Interviewer: The target is a bacterial transcription activator effector binding domain-containing protein from Gammaproteobacteria.

Target sequence: MELKTTHVGKVLTIERYLSIPEVGPESIVCCAKAYDTAKSLGLSIEGPWHFISFGIPRDTKTQFQVKFCLPVSGTSNELQSQDIKFEFLGPFYCASRNFQGNLNQLFELGYKPLVEEINNLNSTYTGESREVYHAWEGPESESNIVEIQFGLFRE

Starting nanobody, numbered sequentially: EVQLVESGGGLVQAGGSLRLSCAASGFNIKNLLATWYRQAPGKEREWVAAILWDGNLDYADSVKGRFTISRDNSKNTVYLQMNSLKPEDTAVYYCNVQPAGFGFGAANYWGQGTQVTVSS

Predicted starting complex, target first:
Amino acid sequence: MELKTTHVGKVLTIERYLSIPEVGPESIVCCAKAYDTAKSLGLSIEGPWHFISFGIPRDTKTQFQVKFCLPVSGTSNELQSQDIKFEFLGPFYCASRNFQGNLNQLFELGYKPLVEEINNLNSTYTGESREVYHAWEGPESESNIVEIQFGLFRE
Amino acid sequence: EVQLVESGGGLVQAGGSLRLSCAASGFNIKNLLATWYRQAPGKEREWVAAILWDGNLDYADSVKGRFTISRDNSKNTVYLQMNSLKPEDTAVYYCNVQPAGFGFGAANYWGQGTQVTVSS
């Protein structure tokens, strides 16, 4: 676990309200759309995908806010889309854990250890969490690198 | 290779019971989100029950109290125990498994389904 403040900056964002089972399938659609938009506008892609979630429920039916964010640089305020927007992601204080491997192990080797370490800190969650896809070669690849980040209030 | 295979469907009289199995091969189902769906002819696929990556259970209102989802990690299998079956439960039942978190949906595994028919 690493405690840090991230500084992502300008992103191209698609926002959805989804239940847990809907996020995976929808992420493929949203990421393709955001990527195509960045290319059509001549934007430079500056970093990995950030999947940002707010208030993840403990059920499979409740919808929650999800943002699919692609870090970019270039022209701002030229979008003609109601679905995609520029956003600025400012400082984000979080507990972080990198995971490498097959996505089927992400909970046991990523999320679960991170939550256990945070619970030992007497820290309060903000409700924002992020998955940062540093490397992606498909869900069964042992070479994926996903960083899990949980937002925390500073003490 | 990665496979999910449903079994245990069949014809049963109303009030009867069936136990569906969803056996996974080529990957470990431990700490994955497992979901049962069903689809009756001419209807949209309906969510039925789930066991979340942390073991938390969730059920559709129409089956709550009658159906029980469980997972046996030693057999790499998810179960759906269906009691007090009604004709309205007649459908093809599908097993779906996906990892925790919100990775790209390509990790989403589906079985081919098993038919459940409840006669009155």

Designer: All structures and outcomes here are predicted rather than measured, and real binding may differ.

Interviewer: Would you expect changing the binder's Trp53 to Val to loosen its hold?

Designer: Yes, the predicted hold loosens. In CDR2, Trp53 rests against the target's Ile20 and Phe107. Valine is probably too small to span that hydrophobic surface, though the variant's position is too uncertain to tell. Trp53 stays.

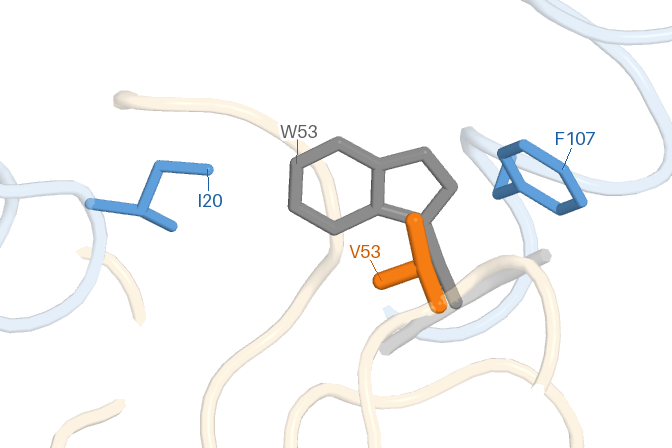
Trp53 to Val beside target Ile20 and Phe107, with the old side chain gray, the new one orange and target residues blue. These views use one predicted model apiece and draw its polar contacts as dashes; the discussion ignores those that don't recur across predictions.

Interviewer: If Phe102 and Phe104 in CDR3 both became Tyr, would binding suffer?

Designer: Yes, predicted binding suffers, so both changes are dropped. Phe102 contacts the target's Val23, Ile56 and Phe64, while Phe104 nestles among its Cys31, Trp49, Phe51, Tyr133 and Trp136. Burying a hydroxyl could be costly, but the variant has no reliable placement, and neither change can be blamed individually.

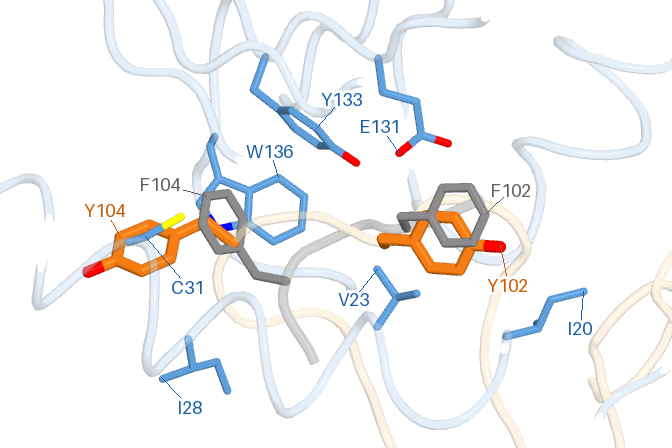
Phe102 to Tyr and Phe104 to Tyr, with target Ile20, Val23, Tyr133 and Trp136.

Interviewer: Would you expect Phe104 to Asn alone to help the binder engage?

Designer: No, modelled engagement seems unaffected. Asparagine gives up the aromatic packing and only grazes the target's Gly24 and Leu103. Elsewhere, binder Phe102 reaches target Phe51, while binder Trp47 and Gly105 lose hydrogen bonds. These shifts don't really explain why losing the ring costs so little. The parent sequence stands.

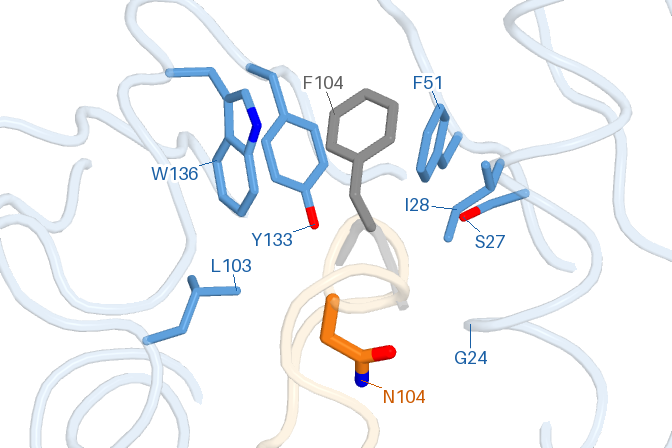
Phe104 to Asn, with target Gly24, Phe51, Leu103, Tyr133 and Trp136.

Interviewer: Could Tyr109 to Arg, also in CDR3, give a tighter hold?

Designer: No, the predicted hold stays similar. Tyrosine lies against the target's Glu140 and hydrogen-bonds to it, whereas arginine forms a salt bridge there. It looks like an even trade, and Tyr109 remains.

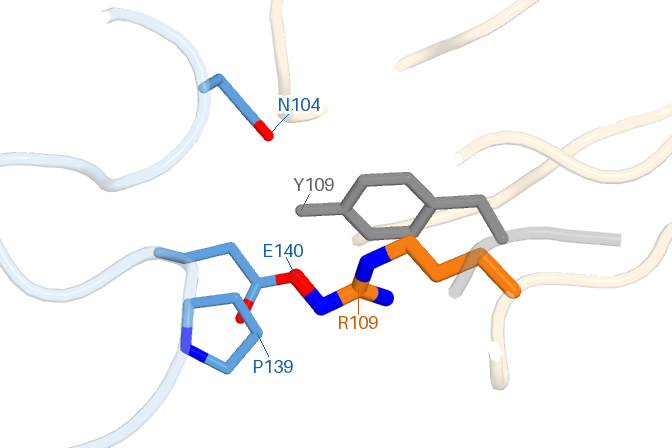
Tyr109 to Arg, with target Asn104, Pro139 and Glu140.

Interviewer: Would Asn31 to Gly together with Asp54 to Trp loosen the hold?

Designer: No, the modelled hold tightens. In CDR1, glycine gives up most of Asn31's contact with target Phe107. In CDR2, Asp54's salt bridge to target Arg58 disappears, but tryptophan keeps the Phe107 contact and extends to Lys112 and Val115. Binder Ala100 also meets target Tyr111. Covering more of this helical surface plausibly helps, although the trial cannot separate the changes. Both enter the parent sequence.

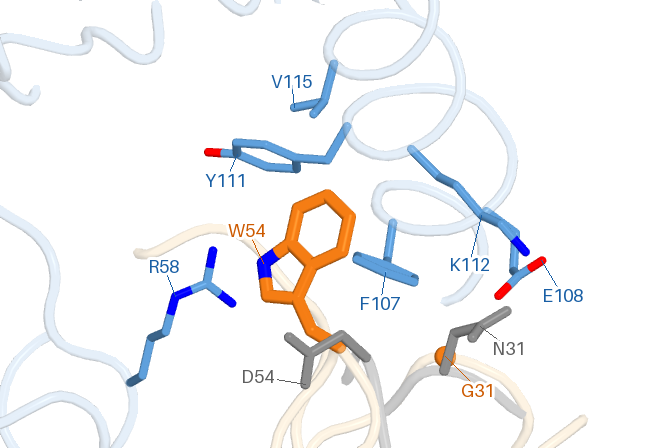
Asn31 to Gly and Asp54 to Trp, with target Arg58, Phe107, Lys112 and Val115.

Interviewer: If Phe27 in CDR1 became Asn, would binding suffer?

Designer: No, computed binding improves. Phenylalanine only brushes the target's Asn104, while asparagine settles against it, and the backbone of binder Glu1 gains a hydrogen bond to target Glu140. A smaller, polar residue may fit this polar spot better. Asn27 is carried forward.

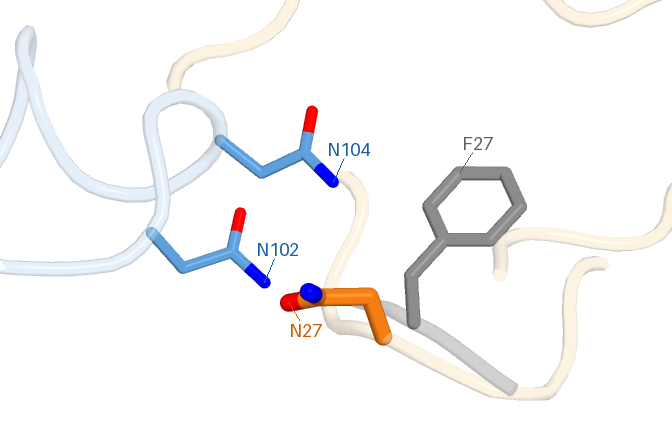
Phe27 to Asn, with target Asn102 and Asn104.

Interviewer: Would you expect Ala100 to Ile with Gly103 to Lys to help engagement?

Designer: No, the pair should hinder it, by the prediction. Both CDR3 residues touch more of the target: isoleucine adds Leu106, and lysine lies against Leu103, Tyr133 and Trp136. Yet binder Asn27 loses target Asn104, and binder Phe104 loses target Tyr133. Extra bulk or a partly buried charge may unseat the loop. Neither change is kept.

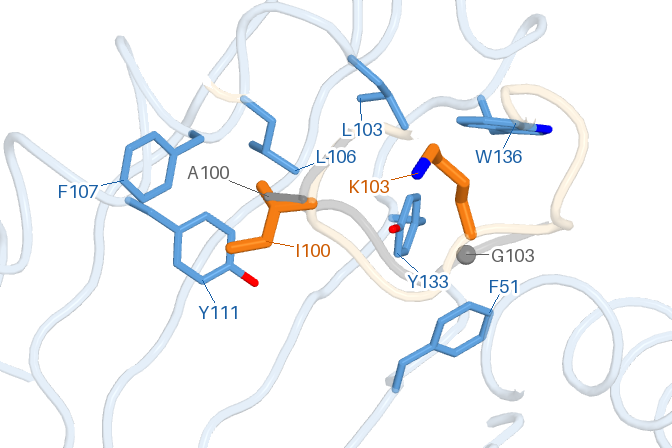
Ala100 to Ile and Gly103 to Lys, with target Leu103, Leu106, Tyr133 and Trp136.

Interviewer: Could Tyr109 to Lys tighten the hold?

Designer: No, the predicted hold is looser. In the current parent sequence, tyrosine hydrogen-bonds to the target's Asn104 and Glu140. Lysine hardly reaches Glu140, and binder Asn27 loses its contact. Since arginine did form a salt bridge earlier, positive charge alone seems insufficient. Tyr109 stays.

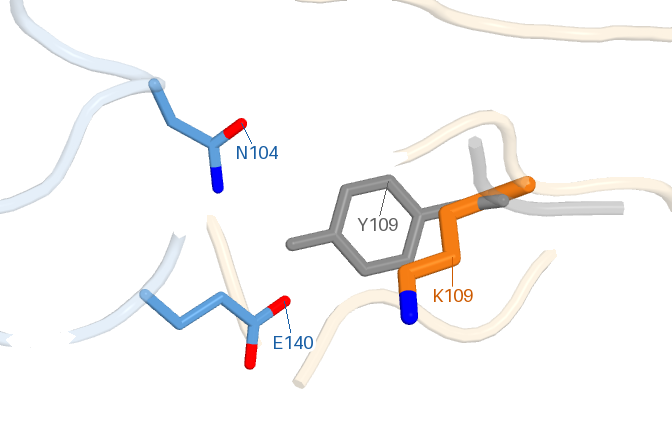
Tyr109 to Lys, with target Asn104 and Glu140.

Interviewer: Would Asp58 to Glu with Gly101 to Lys loosen the hold?

Designer: Yes, the predicted hold loosens greatly, and both are discarded. In CDR2, Asp58 hydrogen-bonds to target Thr60 and its backbone, despite the like charge of neighboring Asp59. In CDR3, Gly101 skims the target's Leu103, Leu106, Glu131 and Tyr133. Longer side chains might disrupt either site, but the variant's placement is too uncertain to say.

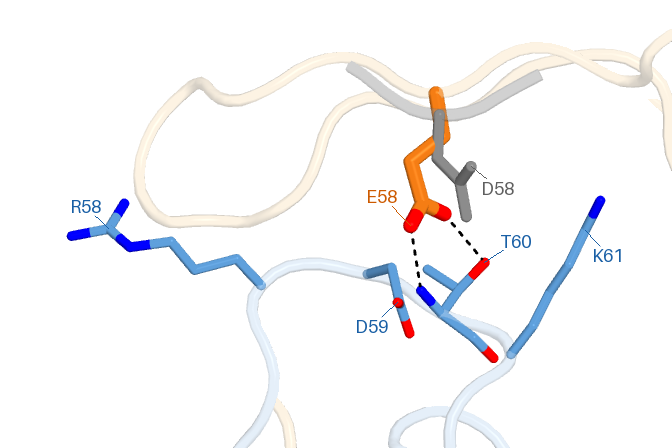
Asp58 to Glu, with target Arg58, Asp59, Thr60 and Lys61.

Interviewer: If Leu33 became Phe alongside Tyr109 to Lys, would binding suffer?

Designer: Yes, modelled binding suffers badly. In CDR1, phenylalanine presses against the target's Ile20, Pro21 and Thr60, where leucine makes scant contact. Lysine again loses tyrosine's hydrogen bonds. The drop exceeds that for lysine alone, suggesting Phe33 adds harm in this combination, perhaps through crowding. The parent sequence stands.

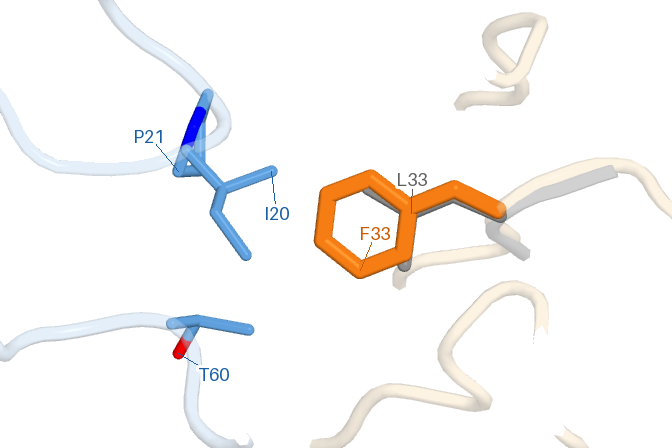
Leu33 to Phe, with target Ile20, Pro21 and Thr60.

Interviewer: Would you expect Asn56 to Asp in CDR2 to help engagement?

Designer: Yes, it is predicted to help. Asparagine hydrogen-bonds to the backbone of target Arg58, while aspartate sits against that arginine and forms a salt bridge. This probably restores the charge pairing given up with Asp54. Asp56 joins the parent sequence.

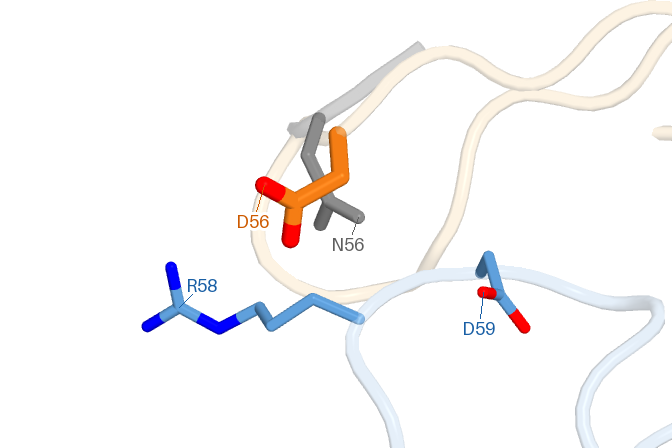
Asn56 to Asp, with target Arg58 and Asp59.

Interviewer: Could Tyr59 to Phe, also in CDR2, give a tighter hold?

Designer: No, the computed hold stays similar. Tyrosine scarcely touches target Lys61. With phenylalanine, the backbone hydrogen-bonds to that lysine and binder Asp58 pairs with its charge, but binder Val2 loses a hydrogen bond to target Glu140. The hydroxyl seems unimportant, and the change isn't adopted.

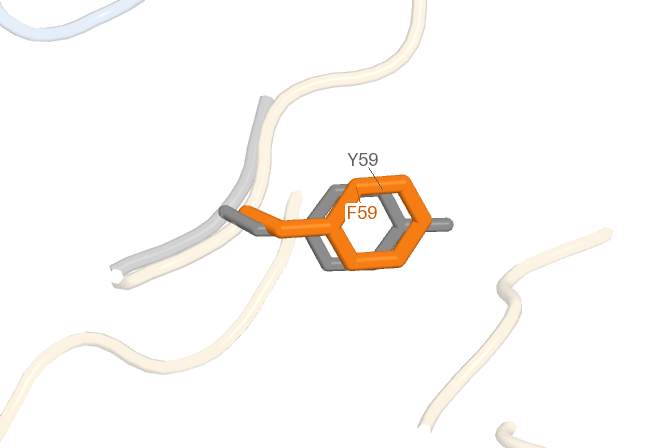
Tyr59 to Phe, with no target residue close enough to be drawn.

Interviewer: Would Ala107 to Phe in CDR3 loosen the hold?

Designer: Yes, it loosens in the prediction. Both side chains rest on target Pro139, so the larger ring finds no new partner. The contacts don't explain the decline. Ala107 stays.

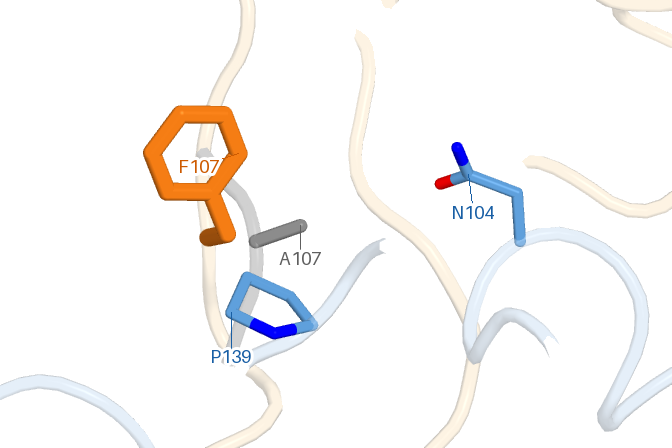
Ala107 to Phe, with target Asn104 and Pro139.

Interviewer: If Lys30 in CDR1 became Ser, would binding suffer?

Designer: No, predicted binding holds steady. Lysine now lies against target Glu108 without the salt bridge it has in the starting design, and serine makes only slight contact. That interaction apparently contributes little. The parent sequence keeps Lys30.

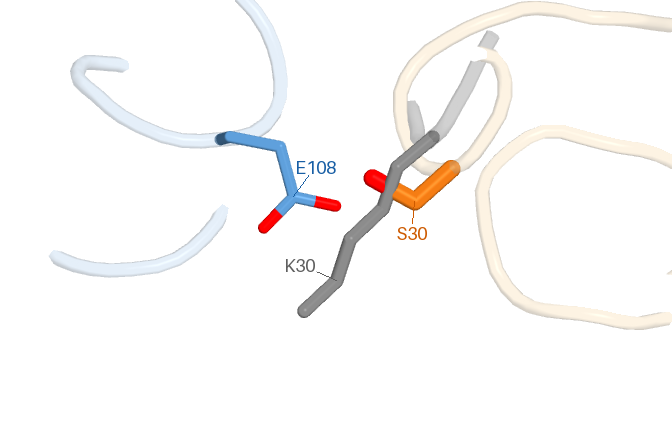
Lys30 to Ser, with target Glu108.

Interviewer: Would you expect Tyr109 to Asn to help engagement?

Designer: No, it is predicted to hinder engagement severely. Tyrosine's hydrogen bonds to target Asn104 and Glu140 vanish, and asparagine finds no lasting contact, probably because it is too short. Binder Asn27 also loses target Asn104, and binder Trp54 slips from target Tyr111 and Lys112. Tyr109 is retained.

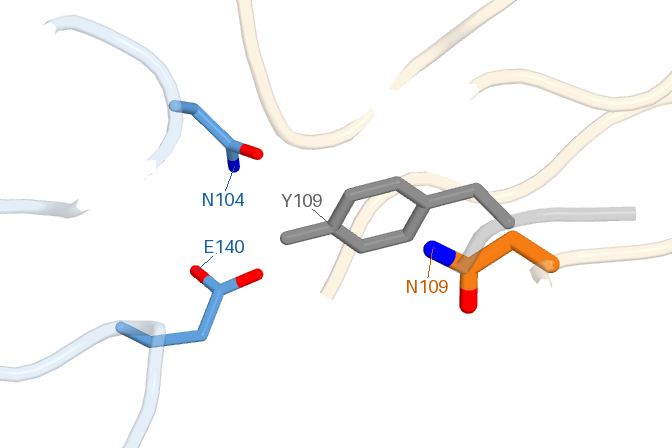
Tyr109 to Asn, with target Asn104 and Glu140.

Interviewer: Which design comes out best overall?

Designer: The one carrying Phe27 to Asn, Asn31 to Gly, Asp54 to Trp and Asn56 to Asp. Its predicted binding is far better than the starting design's, with a confidently modelled interface.

Final sequence: EVQLVESGGGLVQAGGSLRLSCAASGNNIKGLLATWYRQAPGKEREWVAAILWWGDLDYADSVKGRFTISRDNSKNTVYLQMNSLKPEDTAVYYCNVQPAGFGFGAANYWGQGTQVTVSS

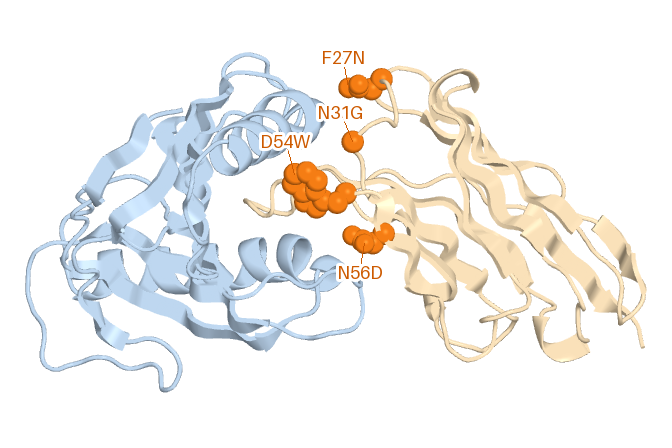
The whole final complex, with the target pale blue, the binder pale orange and side chains that differ from the start as orange spheres.

Interviewer: What does this target want from a binder?

Designer: The predictions favor large aromatics against the target's helices: binder Trp53 on Ile20 and Phe107, and Trp54, introduced together with Gly31, on Phe107, Tyr111, Lys112 and Val115. At the target's polar loops, they favor binder Asp56 beside Arg58, Asp58 bonding to Thr60, and a small polar residue at binder position 27 against Asn104. Binder position 109 seems to need reach and hydrogen bonding toward target Glu140. Tyrosine serves, as does arginine in the starting design.

In CDR3, the binder's Phe102 and Phe104 lie on hydrophobic surface, with backbone hydrogen bonds securing the loop, though position 104 tolerates asparagine in the starting design. The predictions disfavor valine at binder position 53, phenylalanine at 107, lysine or asparagine at 109, and paired tyrosines at 102 and 104. They also caution against enlarging Leu33, Asp58, Ala100, Gly101 or Gly103, although those changes appear only in combinations.